# Designing a minibinder against a Halobacteriales thioesterase domain protein

The target is a thioesterase domain protein from Halobacteriales.

Target sequence: MFPARPGRAMHDVYENTVRFAETDKQGIVFYGNYATYQDETFTAFMEVVGYPYEELKERGWDVHVVNLELSYRKPAEFREQLTNAMRASAIRDTSIEFDYECRNADGDLLVEGTVTHVTVDESGEPTRVPESFRDAIVEFQEEPPEPV

Starting minibinder: SFTFKITLKFPPGSGKELWKNLRKIFKIFAEAFEKAFRKNFPKVDPKDENFVTTISFDYDPDDDELTLTLKIEKLN

Backbone model:
């Protein structure tokens, strides 16, 4: 049994083209906009596993970011087409850890990172990651997240 | 390498309201830090792949502490 190789277990769920307003005077993307790209990627991931973010409150739960780390390896420029990928790397009792990658059209790794979401109930208290949501992620992913 | 860290202590029980704003706080921190870095180190080429910048935050609900970290490393 071999571990998944980095980047091959990732799921390309969001593509975007760099907009003028997202770049600085040198024509490269501001660091803060990758947090936005990561948010859009998470939203797309939720949709592909069958849990559109706007439906969570109707289901009785929500998610909040408690940790985010982004490493900026190579800049992107105005009009570049970016591929954003995500995978759930671990599902804990009340939180889920995700890996994030942003690559250009040539496949160069531009930004990589991790994000952790806590699952909360209607009162905002941490709650167990819903089993149906956990199962949906496991069914979707080529490599399952770490069980613990 | 260069590491800068700020730890902010919040009143007990702040987690519910703080969680709603952590992404905003990260984005503001990242933008401010990038601007300050570019202004003060103009000779560091943002396209130089030998430098990796890492920006992170971590909220510890047990201590009600938010840690914001910037790390800049030169790869050899």
């Amino acid at each position: 049994m071999f571990p998944a190789r980095p980047g091959r277990a990732m799921h390309d769920v969001y593509e975007n083209t760099v907009r003028f307003a997202e770049t600085d005077k040198q024509g490269i993307v501001f660091y803060g906009n990758y947090a936005t790209y990561q948010d859009e990627t998470f939203t797309a991931f939720m949709e592909v596993v069958g849990y559109p973010y706007e439906e969570l409150k109707e289901r009785g739960w929500d998610v909040h970011v408690v940790n985010l780390e982004l490493s900026y390896r190579k800049p992107a420029e105005f009009r570049e087409q970016l591929t954003n990928a995500m995978r759930a790397s671990a599902i804990r009792d009340t939180s889920i850890e995700f890996d994030y990658e942003c690559r250009n059209a040539d496949g160069d790794l531009l930004v990589e990172g991790t994000v952790t979401h806590v699952t909360v109930d209607e009162s905002g208290e941490p709650t167990r990651v819903p089993e149906s949501f956990r199962d949906a992620i496991v069914e979707f992913q080529e490599e399952p997240p770490e069980p613990v | 390498s260069f590491t800068f860290k700020i730890t902010l202590k919040f009143p007990p029980g702040s987690g519910k309201e703080l969680w709603k704003n952590l992404r905003k706080i990260f984005k503001i921190f990242a933008e401010a830090f990038e601007k300050a870095f570019r202004k003060n180190f103009p000779k560091v080429d943002p396209k130089d792949e030998n430098f990796v910048t890492t920006i992170s935050f971590d909220y510890d609900p047990d201590d009600d502490e938010l840690t914001l970290t910037l790390k800049i490393e030169k790869l050899n």

All structures and outcomes here are computed predictions, and none has been checked by experiment.

## The paired strands and the helix beside them

The first mutant combines E34M in the binder's helix with T54R, I55Y and S56V in its second strand. It is predicted to bind far worse than the starting design, which remains the template. Originally, E34 and I55 touch target Y31, T54 hydrogen-bonds to target S71, and S56 rests against target E69. The mutant has no reliable docked structure, so the cause cannot be traced.

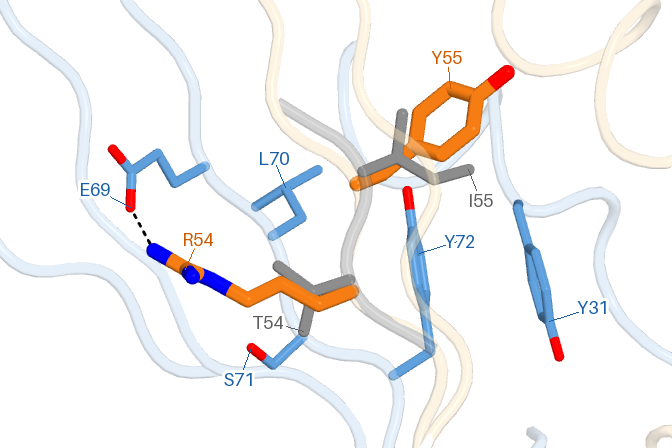
I55Y and T54R near target Y31 and E69 to Y72, with old side chains in gray, new ones in orange and target residues in blue. Each close-up shows one of several predicted models, with close polar atoms joined by dashes; the description keeps to bonds found in a majority of the models.

Trimming the same strand with S56A and D58A is predicted to be neutral, and the template is kept. Alanine 56 still touches target E69, while position 58 loses its hydrogen bond to target N67, which appears dispensable here.

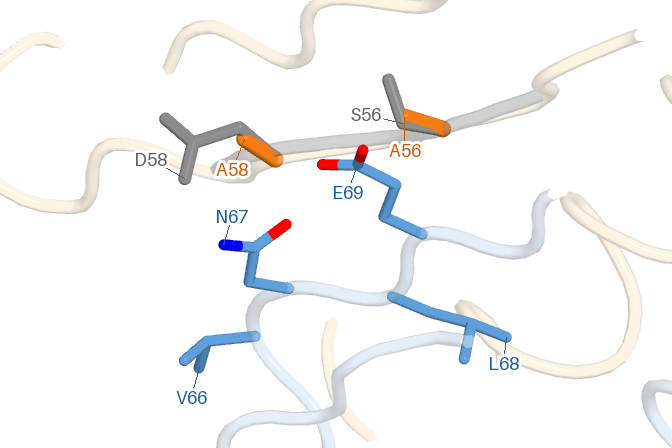
S56A and D58A beside target V66, N67, L68 and E69.

R23K in the helix, paired with L75M in a loop, scores level with the template and is not adopted. Lysine preserves arginine's salt bridge to target D39 and also touches target V65. Position 75 has little contact with the target either way.

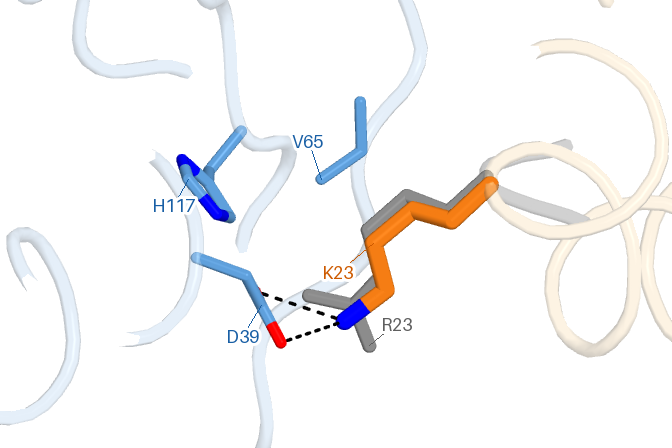
R23K with target D39, V65 and H117.

L22T with F57L is predicted to improve binding, and this mutant becomes the template. In the helix, L22 only grazes the target, whereas threonine hydrogen-bonds to the backbone of target V65. On the strand, leucine gives up phenylalanine's packing against target V65 to L68 but retains the backbone bonds. The new polar contact may be the benefit, though neither mutation is tested alone.

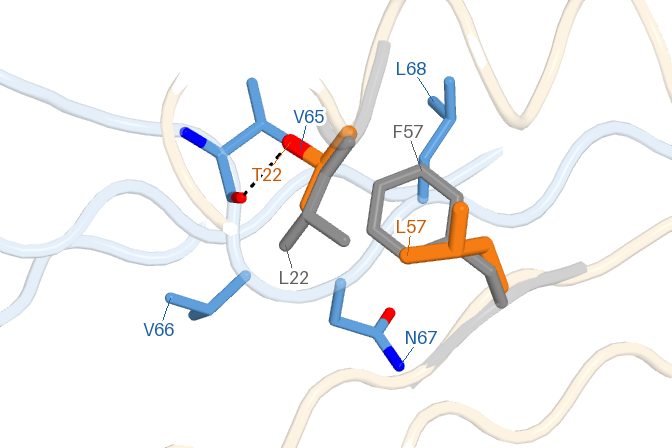
F57L and L22T along target V65 to L68.

The mutant carrying K16R, K47R, I55E and L57M underperforms in silico and is dropped. Both arginines keep their salt bridges, to target E125 and E77 respectively, and methionine adds packing. E55 hydrogen-bonds to target Y72, but it brings a charge to a largely nonpolar site, which may be costly. Binder F26 also loses touch with target L70.

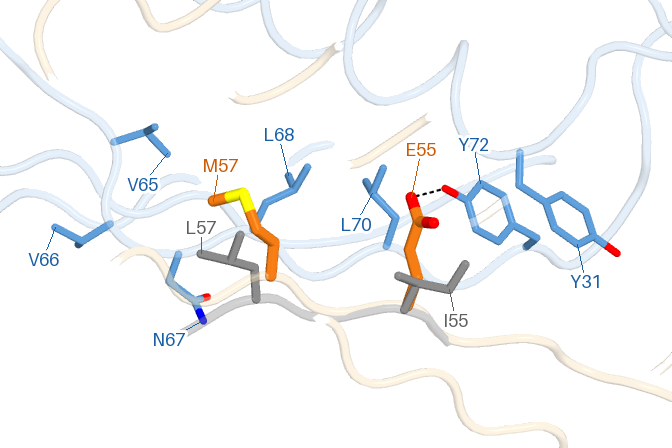
I55E and L57M near target Y31, V65 to L68, L70 and Y72.

## The helix face and the flanking contacts

Together, F26N, K27Q, E49I and D58Q are predicted to be strongly deleterious. Binder F26 had nestled against target A35, L68 and L70, and K27 had hydrogen-bonded to target T36. Neither replacement holds a lasting contact. The salt bridge from position 49 to target K74 and the bond from 58 to target N67 also vanish, and the binder shifts. The template stays.

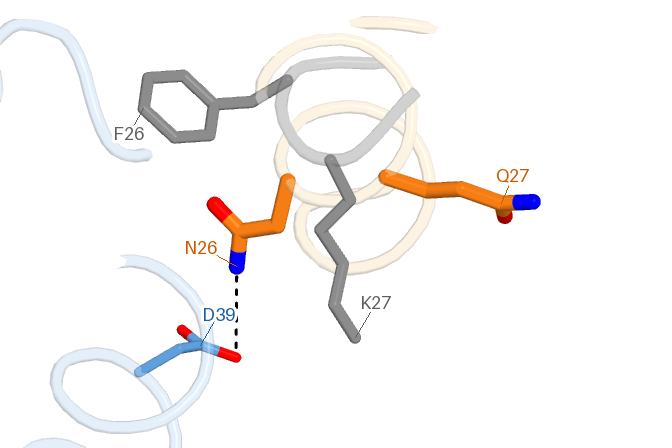
F26N and K27Q near target D39, with the old binder overlaid on the new pose.

K9P, F26Q, L57M and D64A also score far below the template. Glutamine 26 reaches target V65 and L68 but leaves A35 and L70, and its amide is probably a poor match for this nonpolar patch. Methionine keeps the backbone pairing with target L68. Positions 9 and 64 lie off the interface, although proline could disturb the binder's first strand.

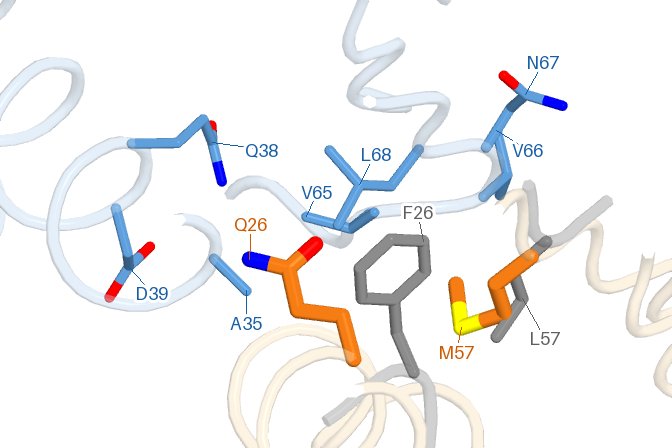
F26Q and L57M near target A35, Q38, D39 and V65 to L68.

With E49Q and Y59R, the binder is predicted to bind worse, so neither is retained. Glutamine in the loop still touches target K74 but cannot form a salt bridge. At the strand's end, arginine loses the backbone hydrogen bond that Y59 makes with target V66. Either loss could matter.

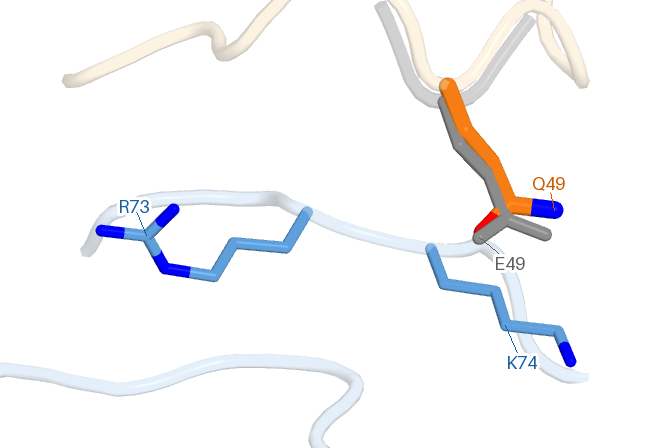
E49Q beside target R73 and K74.

The combination of G15K, R23E, T53F and S56T outperforms the template in silico and replaces it. Lysine 15 forms a salt bridge to target E125 where glycine made no steady contact. E23 trades the salt bridge with target D39 for a hydrogen bond to target Q38, despite now sitting near a like charge. F53 loses threonine's hydrogen bond to target Y31 but lays a ring against Y31 and Y72, and T56 gains a hydrogen bond to target E69. The credit cannot be divided among them.

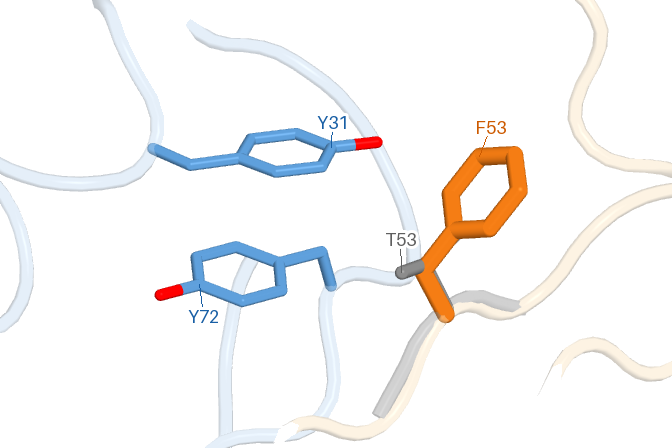
T53F against target Y31 and Y72.

T22L, E23R, F26Q and Y59L are predicted to impair binding, leaving the template unchanged. Arginine restores the salt bridge to target D39, but leucine 22 cannot hydrogen-bond to target V65. Glutamine 26 bonds to target Y72 while again leaving A35 and L70, and leucine 59 keeps only the backbone bond to target V66. The lost contacts seem to outweigh the new ones.

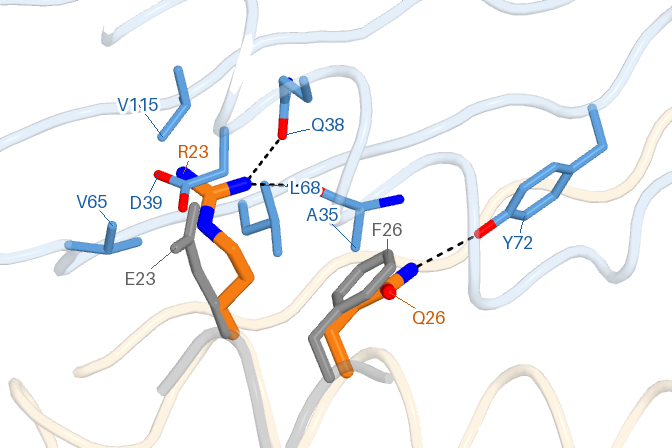
E23R and F26Q near target A35, Q38, D39, V65, L68 and Y72.

## Around target Y31 and Y72

A mutant with E34D and F53Q scores below the template. The shorter aspartate still bonds to the backbone of target Y31 but no longer touches target F30. Glutamine keeps the strand pairing but loses the packing on target Y72. Thinner cover over these aromatic residues may explain the decline.

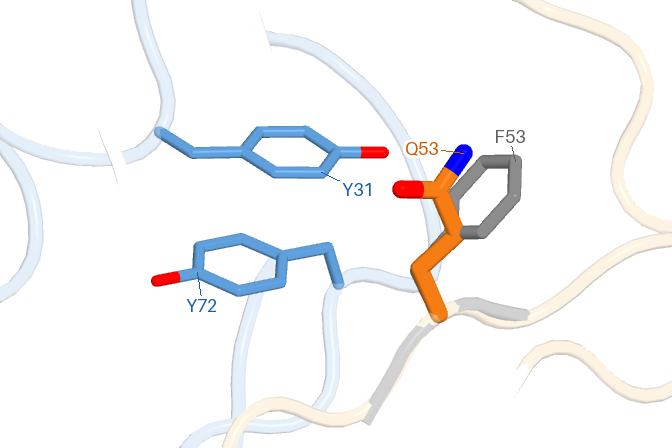
F53Q beside target Y31 and Y72.

P46R with F53T makes no appreciable difference to predicted binding, so the template stands. Loop residue P46 hardly reaches the target, whereas arginine forms a salt bridge to target D24 and a hydrogen bond to target Q26. Threonine 53 still packs on both tyrosines. Either the ring is unnecessary or the arginine makes up for its loss.

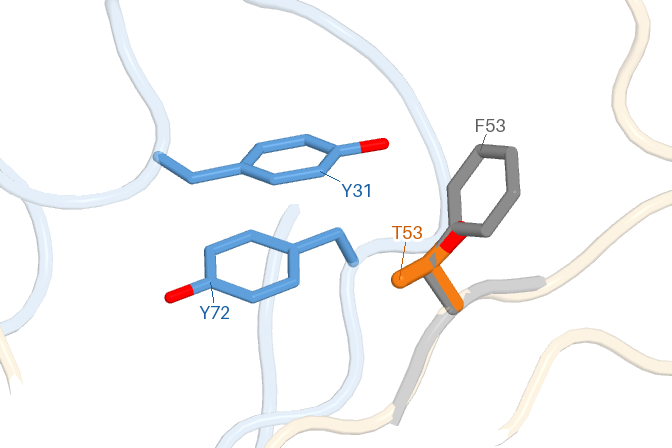
F53T beside target Y31 and Y72.

The pair F26R and Y59L is predicted to bind much worse and is discarded. No dependable pose emerges, so the new contacts are unknown. Forcing a charge into the nonpolar site formed by target A35, L68 and L70 is a plausible cause, though losing the binder's Y59 may contribute.

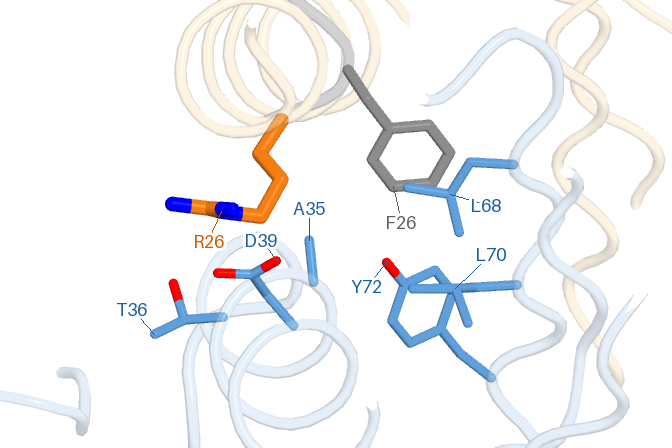
F26R near target A35, T36, D39, L68, L70 and Y72, with the mutant overlaid on the template's pose.

K15E, F33L, F53L and T56I together fall far short of the template in silico. Reversing the charge at 15 removes the salt bridge to target E125, and leucine 33 in the helix loses phenylalanine's contact with target Y31. Isoleucine cannot hydrogen-bond to target E69 as threonine does. Leucine 53 keeps its predecessor's contacts, making it a less obvious suspect.

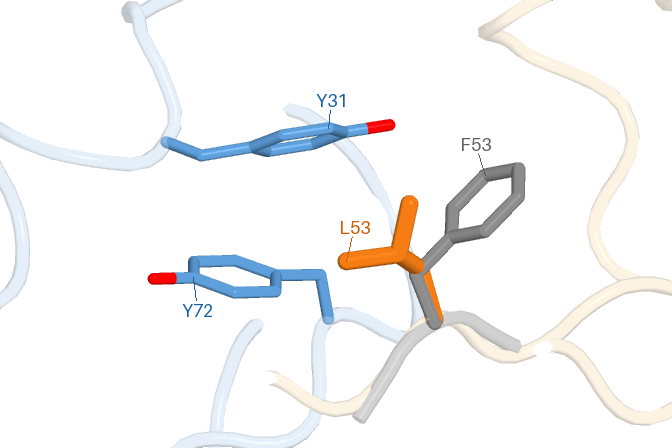
F53L beside target Y31 and Y72.

E34D with D58Y is predicted to impair binding severely. Aspartate 34 retains its contacts with target F30 and Y31, and tyrosine replaces the hydrogen bond to target N67 with packing. Losing that bond was tolerated with D58A, so the contacts do not explain a drop this large. The template is retained.

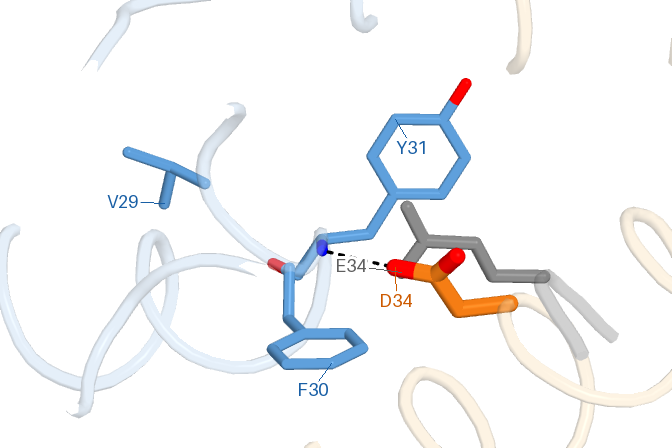
E34D next to target V29, F30 and Y31.

The helix mutations T22M and A30H score well below the template, by a large margin. Methionine touches target V65 but loses threonine's hydrogen bond. Histidine packs on target Y31, G32 and Y72, which alanine only brushes, and hydrogen-bonds to Y72. Its bulk may displace the helix, since binder E23 and K27 lose contacts with target Q38 and A35 respectively.

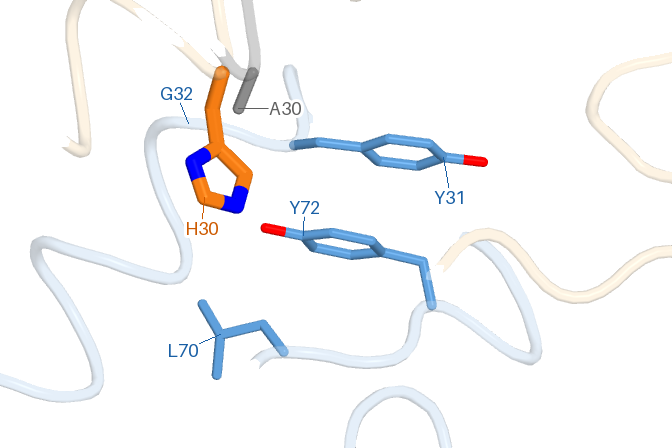
A30H among target Y31, G32, L70 and Y72.

For K16H, F26V, P46W and K47V, predicted binding is far worse, and the template again stays. In the template, K16 bonds to the backbone of target S123, F26 covers the nonpolar patch, P46 scarcely makes contact, and K47 forms a salt bridge to target E77. The mutant yields no trustworthy pose, so no single mutation can be blamed.

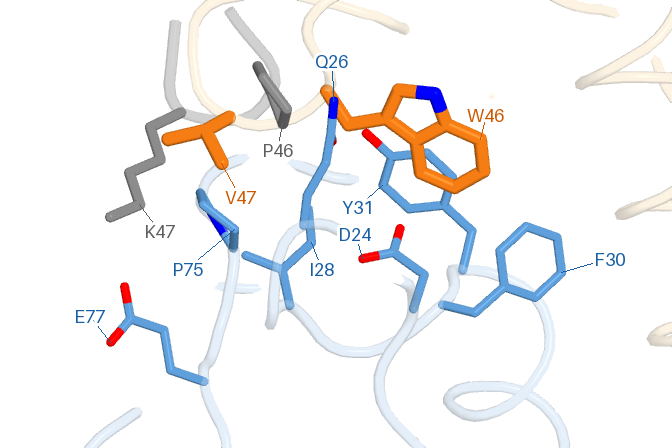
P46W and K47V near target D24, Q26, I28, P75 and E77.

## The interface as a whole

The best design carries L22T and F57L together with G15K, R23E, T53F and S56T. It is predicted to bind far better than the starting design, and its interface is modelled with confidence.

Final sequence: SFTFKITLKFPPGSKKELWKNTEKIFKIFAEAFEKAFRKNFPKVDPKDENFVFTITLDYDPDDDELTLTLKIEKLN

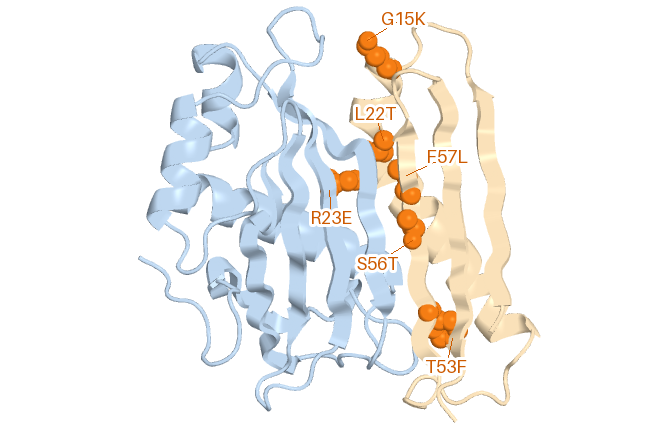
The final complex, with the target in pale blue, the binder in pale orange and side chains that differ from the start as orange spheres.

The predictions favor a binder strand that pairs backbone to backbone, through positions 53, 55, 57 and 59, with target Y72, L70, L68 and V66. Phenylalanine or threonine can serve at 53, with isoleucine at 55, leucine at 57 and tyrosine at 59. Threonines at 54 and 56 supply hydrogen bonds to target S71 and E69.

On the helix, they favor phenylalanine at 26 against target A35, L68 and L70. Every mutant replacing it fares worse in silico, although always alongside other mutations. Binder W19, never varied, packs on target H64, V118, V120 and P126. The preferred design also has threonine at 22, a small residue at 30, and F33 and E34 against target Y31. Position 23 accommodates either charge.

At the edges, the predictions favor complementary charges: binder K15, K47 and E49 opposite target E125, E77 and K74. They argue against polar or charged residues at 26, added bulk at 30, acids at 15 or 55, and shortening E34, though each warning rests on mutants with several changes.